# Side-chain recognition between a minibinder and PhnN

The target is the putative ribose 1,5-bisphosphate phosphokinase PhnN from Vitreoscilla.

Target sequence: MGKGRLIYLMGASGSGKDTLIAQLKNHLSEAVYVPRRYITRPVNETQLEQHVYMPLEAFTAAKHEGLFAFHWQANGYQYAICQEIHTALDAGKMVLINGSREHFQALDDAWKNVCVPVYLAVSAEVQTARLLGRGRENLAQIEARVARSVAMLQHLPDECVVLDANQSVPAVYQQFMEHMQQLALLETAA

Starting minibinder: RVEEIIELLQNQGFTKEEAILIIQILYPRAARYFREAGDDDFSDEEIYDDIYSLLKTFPDEDFD

The predicted pose of the binder on its target:
């Protein structure tokens, strides 16, 4: 088994999760792998790089044949990541899973034990300001997102790496890299 | 009615404790909106119905 890491990224809307992923891909392209998601919902043109549409029948057959390393459901659709992540992990790469606490909690114990859960924490004030500036949601919707973020932050797993997403983009990236280096040293010593 | 909101949030992946906290955060804000609409004659039931409708129609997690 290689020294690869499975990193499970979580964060509310307005936390900068996608920005961190983009930075990691740009700066560490040889060391980072972001697997495609297989989904039963039709995808638009901008999603084709990271998402593969599967009709439900094909998805079910692939699941039965053991092709998925992970599969879960949300919002009436099914999602999966294929076994290809094992090759990336064996090559020592950082495999980035972009998902939710709900999906993380549903992972098999074997996977949960090897995942590094990472949460991008943002204050209610900063999150509100970012969502207002984006202009896609009314105030009640923003308040619902913020209430969910406040509640989720209080009950993160003890092993969860918490990043201060109120910081600038480079500072969040640096904080992430510092945590990953510490985990690699701890894992080596164990 | 509160129980129905808790069940909704639990189906969205929150613990009961988290669901209660979300309701506690949203309740005074929803009550404020009723008062600002010019009527202090609203019930807890109307507030919880508003919260339930909001949370039911807006469950999605972003790929932000």

Every structure and binding outcome described here comes from computational prediction, not from measurement.

## The helical face

If the binder receives I25L, its binding is predicted to stay about the same. In helix 2, leucine rests against the target's A147 and V150 just as isoleucine does, which suggests that this small nonpolar patch accepts either branching pattern. The starting design remains the parent, the best design so far and the base for further edits.

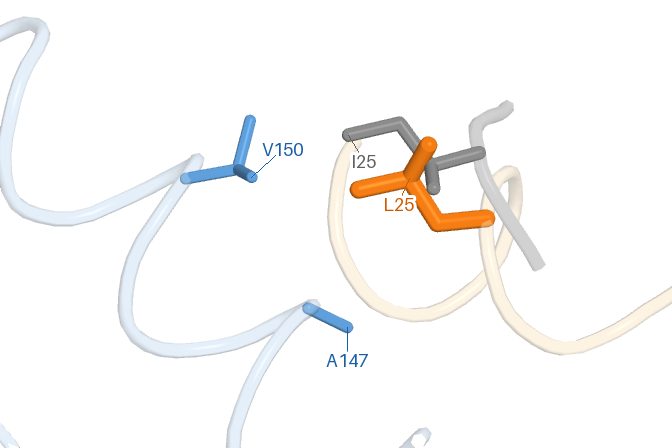
The I25L edit beside target A147 and V150, with the old side chain gray, the new one orange and target residues blue. Only one of the repeated predictions is pictured each time, with dashes for its possible hydrogen bonds; the text follows the consensus of the predictions, so the two can differ.

The L54I design is a better predicted binder than the parent. This helix 3 residue keeps its contacts with target A140 and Q141 but leaves A144. The pose shifts, letting binder T57 hydrogen-bond to target Q141 and binder D60 to target Y77. Branching nearer the backbone may help by reseating the helix. L54I is carried forward.

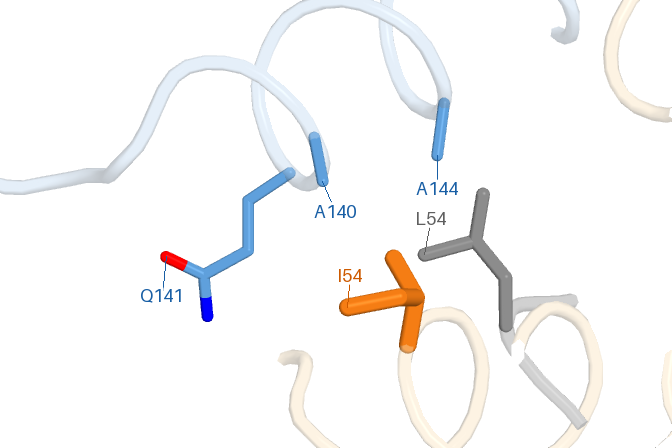
The L54I edit with target A140, Q141 and A144.

## The loops and the polar rim

With F14M and D64T in place, the binder is expected to bind less well. The loop residue F14 lies against target R148 and A151, whereas methionine only grazes the surface. At the tip of the binder's tail, D64 gives up a salt bridge to target R41, and threonine hydrogen-bonds through its backbone to target R37 and W72. Either edit could be responsible, and the parent stays.

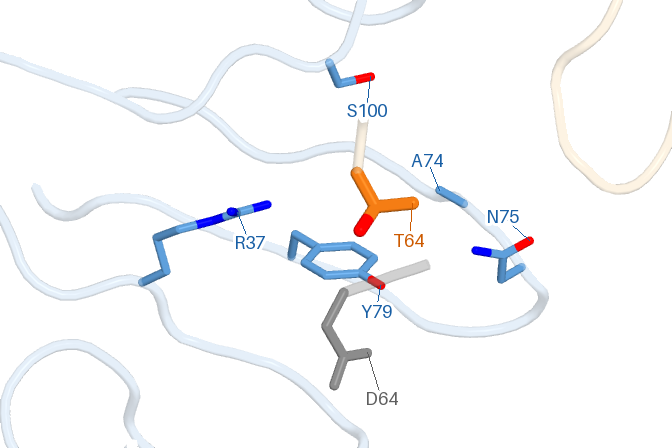
D64T with target R37, A74, N75, Y79 and S100, the old binder laid onto the new pose.

If E18D, I22V and Y33W are made together, predicted binding is severely compromised, and no reliable pose emerges. All lie in helix 2. In the parent, E18 forms a salt bridge with target R101, I22 sits against target A147, R148 and A151, and Y33 hydrogen-bonds to target E143. Shorter side chains may fall short of their partners, and tryptophan lacks tyrosine's hydroxyl, but these effects cannot be separated.

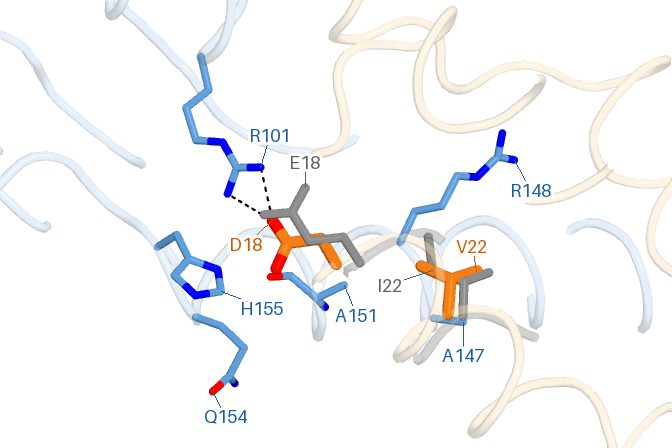
E18D and I22V with target R101, A147, R148, A151, Q154 and H155.

The design carrying N11M and F14W is a worse predicted binder than the parent. N11, in helix 1, makes a backbone hydrogen bond with target N75, while methionine finds no lasting contact. Tryptophan keeps target R148 and exchanges A151 for R101 and M152. The pose shifts and binder E18 loses its hydrogen bond to target H155, so the larger ring may be accommodated at its neighbours' expense.

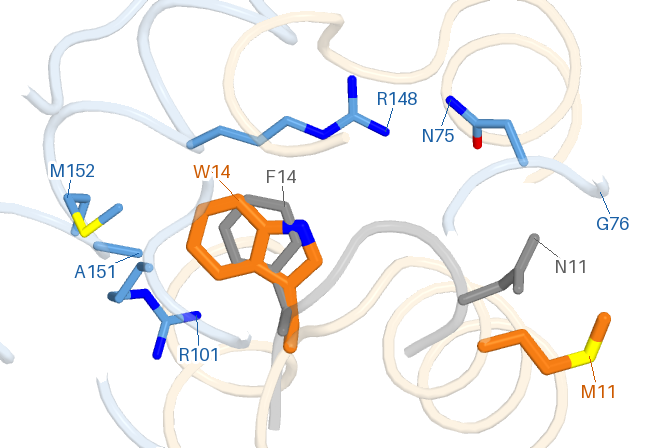
F14W and N11M with target N75, G76, R101, R148, A151 and M152.

With R29V and E61Q in place, the binder is expected to bind far worse and has no dependable pose. The parent's R29 reaches from helix 2 to target E143, and its tail residue E61 pairs with target R41. Each edit removes a charge that complements the target, and valine also suits a helix poorly. Either may matter.

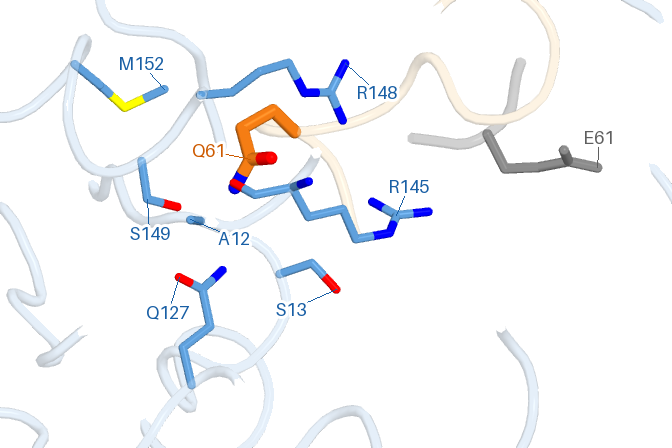
E61Q laid onto the earlier design's pose, with target A12, S13, Q127, R145, R148, S149 and M152.

If E18Q and E61N are made, binding is predicted to suffer. Glutamine still lies against target A151 and H155 but cannot form the salt bridge to R101. Asparagine leaves target R41 and makes only faint contacts elsewhere, and the pose moves. The pair suggests that neutral amides replace these acids poorly, without showing which loss costs more.

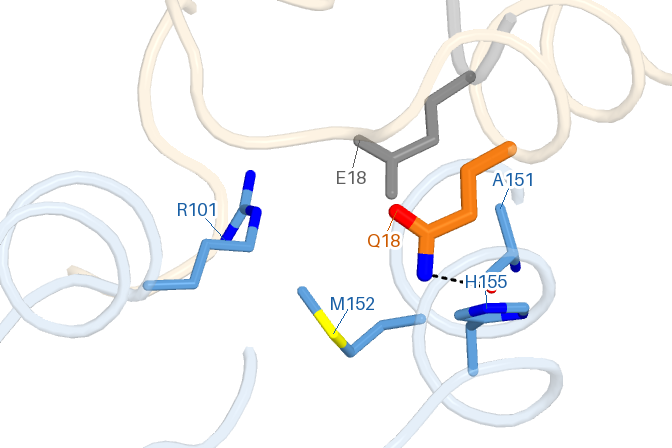
E18Q with target R101, A151, M152 and H155.

The design combining E18D, I22Q and E61R is a far worse predicted binder than the parent, with no trustworthy pose. It shortens the acid facing target R101, puts a polar group against target A147 and A151, and brings a positive charge to the position that pairs with target R41. Each is a plausible liability.

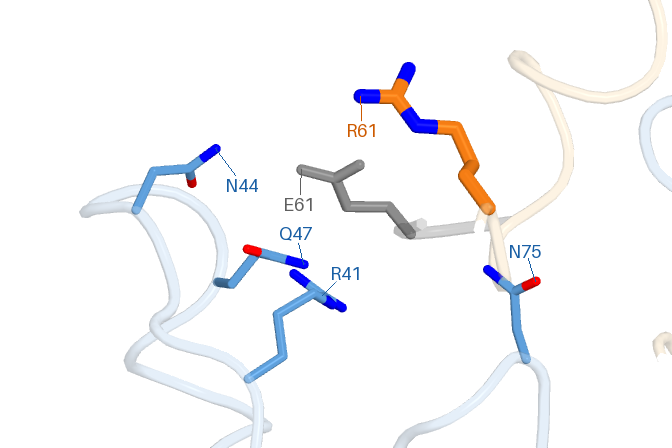
E61R laid onto the earlier design's pose, with target R41, N44, Q47 and N75.

With E18K alone in place, the binder is expected to bind far worse, and its pose becomes uncertain. Glutamate pairs with target R101 and hydrogen-bonds to H155, whereas lysine would bring like charges together. This single edit implicates position 18 directly and fits a preference for an acid long enough to reach R101.

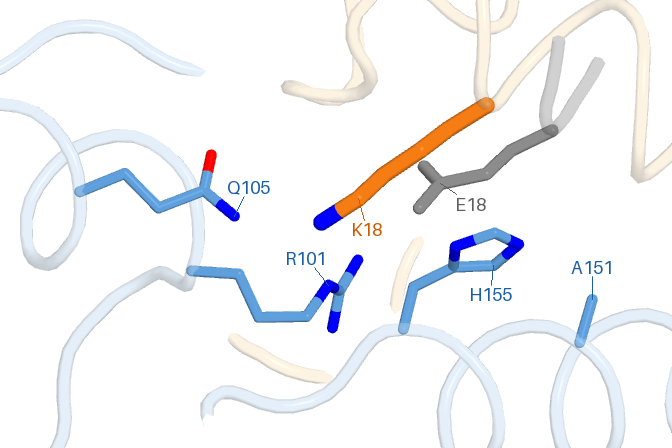
E18K with target R101, Q105, A151 and H155.

## The tail and the nonpolar contacts

If F63L is made, predicted binding weakens. The tail's phenylalanine lies against target N75 and hydrogen-bonds through its backbone to Y79. Leucine touches both, as well as A74, but its backbone bond goes to R37. Binder E61 finds new salt bridges yet approaches the like-charged target E137, while binder T57 and D60 lose hydrogen bonds to target Q141 and N75. The phenyl ring may help organize the tail, and the parent keeps it.

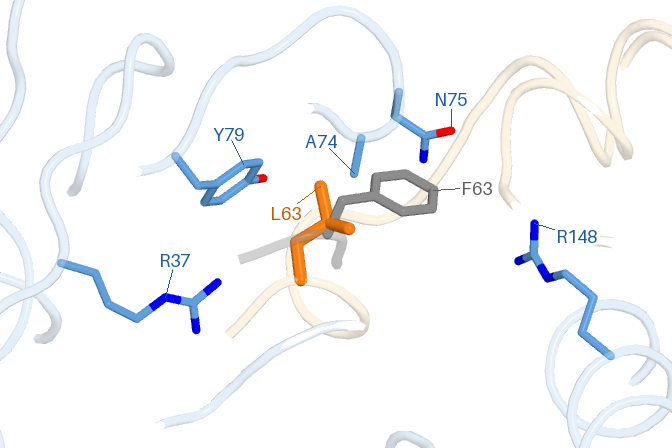
F63L with target R37, A74, N75, Y79 and R148.

The design with L21Y, F63W and D64S is a far worse predicted binder than the parent and settles into no credible pose. It enlarges both the helix 2 residue resting on target A151 and the tail ring beside target N75, and removes the acid paired with target R41. Crowding is possible, but no one edit can be blamed.

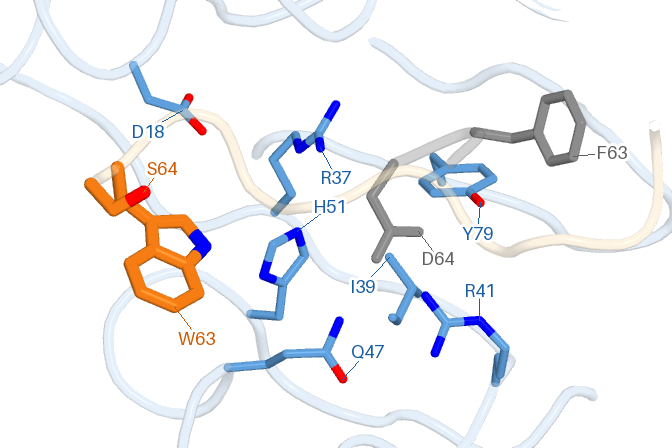
D64S and F63W laid onto the earlier design's pose, with target D18, R37, I39, R41, Q47, H51 and Y79.

With I25G in place, the binder is expected to bind far worse, and no pose is well supported. Glycine offers no side chain to cover target A147 and V150, and its flexibility tends to destabilize helices. Since leucine is tolerated here, the position seems to need nonpolar bulk more than one exact shape.

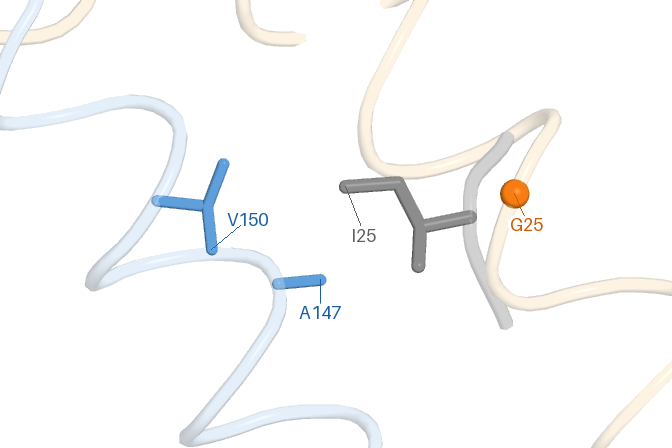
I25G with target A147 and V150.

If F58R is made, binding is predicted to be compromised. From helix 3, phenylalanine covers target Q141, A144, R145 and R148. Arginine instead hydrogen-bonds to target N75 and sits near the positive R148, while binder T57 and D60 lose hydrogen bonds. One new polar contact apparently cannot repay the lost packing and added repulsion. The parent still carries only L54I.

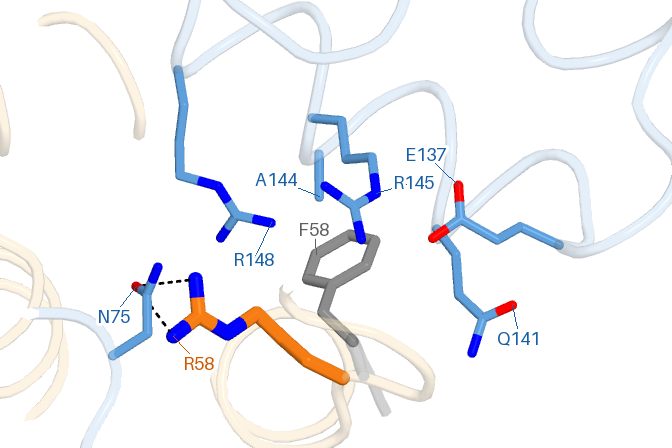
F58R with target N75, E137, Q141, A144, R145 and R148.

The D64N design is a better predicted binder than the parent. Asparagine surrenders the salt bridge to target R41, makes backbone hydrogen bonds to R37 and W72, and rests against A74 and Y79. The pose shifts, and the backbones of binder L55 and F58 bond to target R148. Threonine makes much the same local contacts in the unsuccessful F14M and D64T design, so these contacts alone do not guarantee a gain. D64N joins the parent.

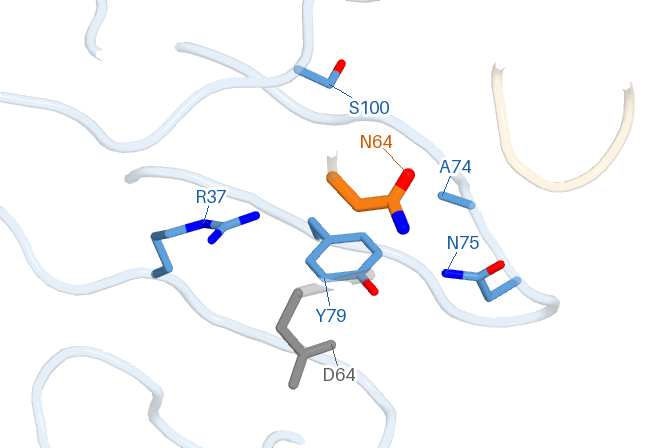
D64N with target R37, A74, N75, Y79 and S100, the old binder laid onto the new pose.

## Around the target's arginines

With T15Y and E61D in place, the binder is expected to bind better. In the loop before helix 2, threonine scarcely reaches target R101, whereas tyrosine lies against both R101 and H155, flat groups that suit an aromatic partner. Aspartate preserves the salt bridge to target R41. The added ring is a plausible source of the gain, though the edits are not tested apart. Both are carried forward.

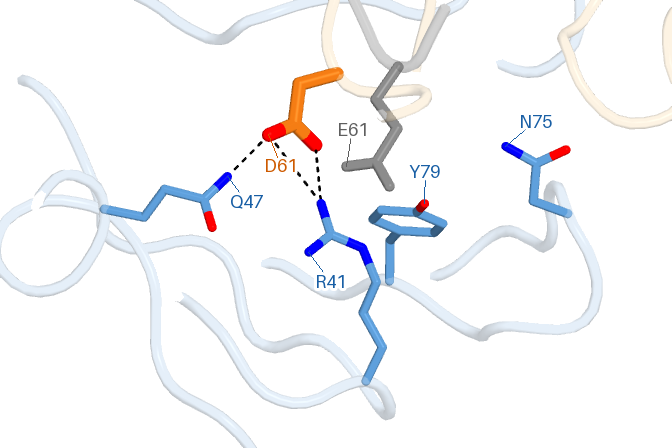
E61D with target R41, Q47, N75 and Y79.

If R29L and F63H are made, predicted binding declines. Leucine still touches target E143 but offers no complementary charge, and nearby binder Y33 loses its hydrogen bond to that residue. F63 by now nestles against target A12, R148 and M152, while the more polar histidine leaves that site and merely brushes R37, N98 and G99. Either loss could contribute, and neither edit is kept.

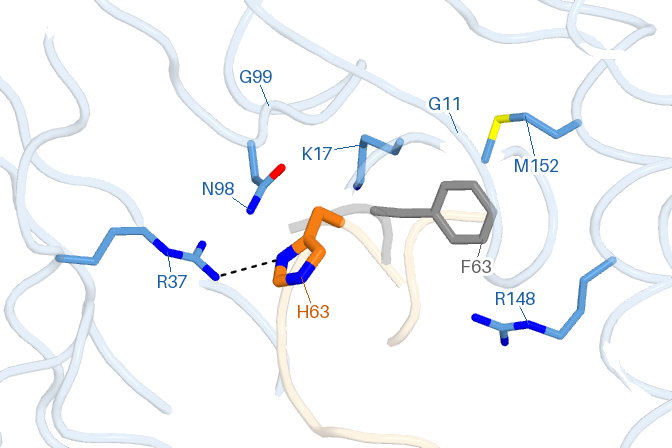
F63H with target G11, K17, R37, N98, G99, R148 and M152.

The design with E17D, F58L and P59D is a better predicted binder than the parent. In helix 2, E17 has no stable partner, but aspartate hydrogen-bonds to target H155 as binder E18 releases its own bond there. Leucine retains phenylalanine's contacts with target Q141, A144, R145 and R148. Position 59 stays peripheral, its faint contact moving from target R145 to N75 and Y77. The gain belongs to the group, and all three edits enter the parent.

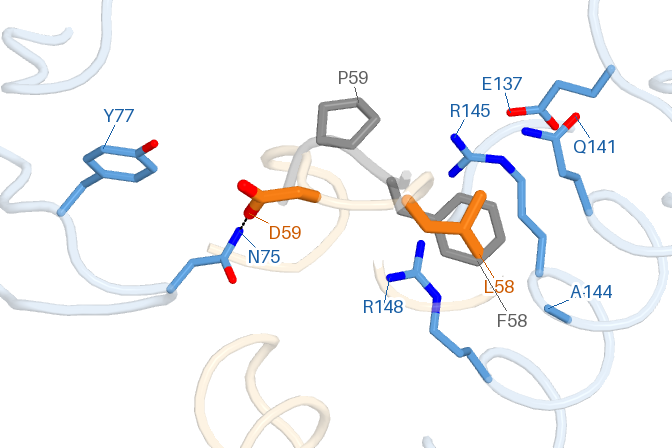
F58L and P59D with target N75, Y77, E137, Q141, A144, R145 and R148.

With T57S in place, the binder is expected to bind about as well as the parent. Both side chains hydrogen-bond from helix 3 to target Q141, suggesting that the hydroxyl does the work and the methyl adds little. The parent retains threonine.

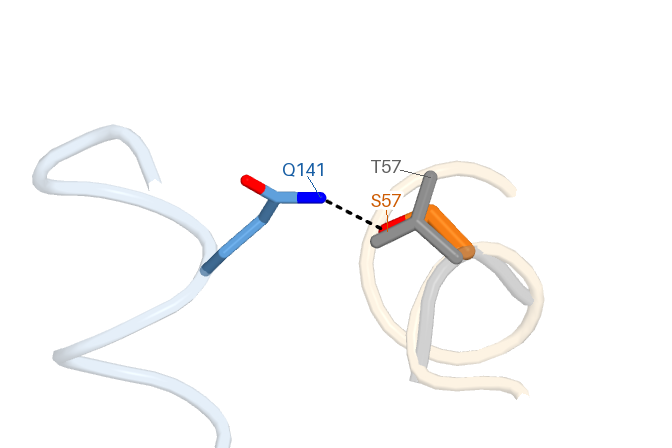
T57S with target Q141.

## The interface as a whole

The best design carries T15Y, E17D, L54I, F58L, P59D, E61D and D64N. It is predicted to bind far better than the start, and its interface is modelled with confidence.

Final sequence: RVEEIIELLQNQGFYKDEAILIIQILYPRAARYFREAGDDDFSDEEIYDDIYSILKTLDDDDFN

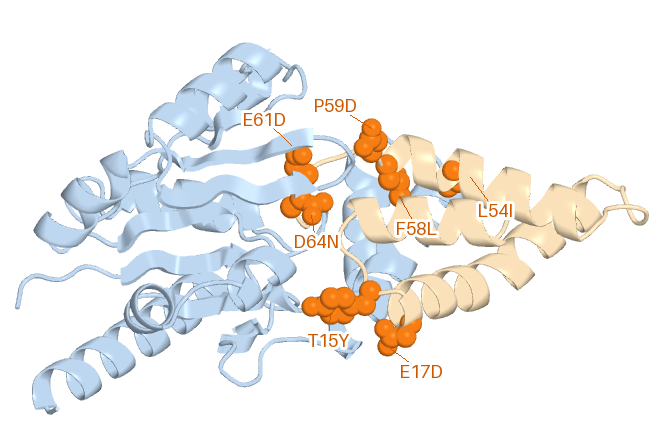
The final complex, with the target pale blue, the binder pale orange and side chains that differ from the start as orange spheres.

The predictions favor a nonpolar face against the target helix running from A140 to M152. Binder L21, I22, I25, L26, I54 and L58 supply it. Position 25 accepts isoleucine or leucine, position 54 prefers isoleucine to leucine, and position 58 accommodates leucine or phenylalanine. Phenylalanine at binder positions 14 and 63 covers target R148 and M152, and no design replacing either does as well as its parent.

Around that face, the predictions favor acids opposite the target's arginines: binder E18 at R101, D61 at R41, and D60 and D62 at R145 and R148. Binder Y15 and D17 engage target H155, R29 and Y33 meet target E143, and a small hydroxyl side chain at 57 serves target Q141. Charge is not needed everywhere, since neutral asparagine is preferred to aspartate at position 64.

The clearest things to avoid, by these predictions, are a positive charge at binder position 18 or 58, glycine at 25 and leucine at 63. Removing the acid at 61 or the arginine at 29 also looks unfavorable, though that evidence comes only from combined edits.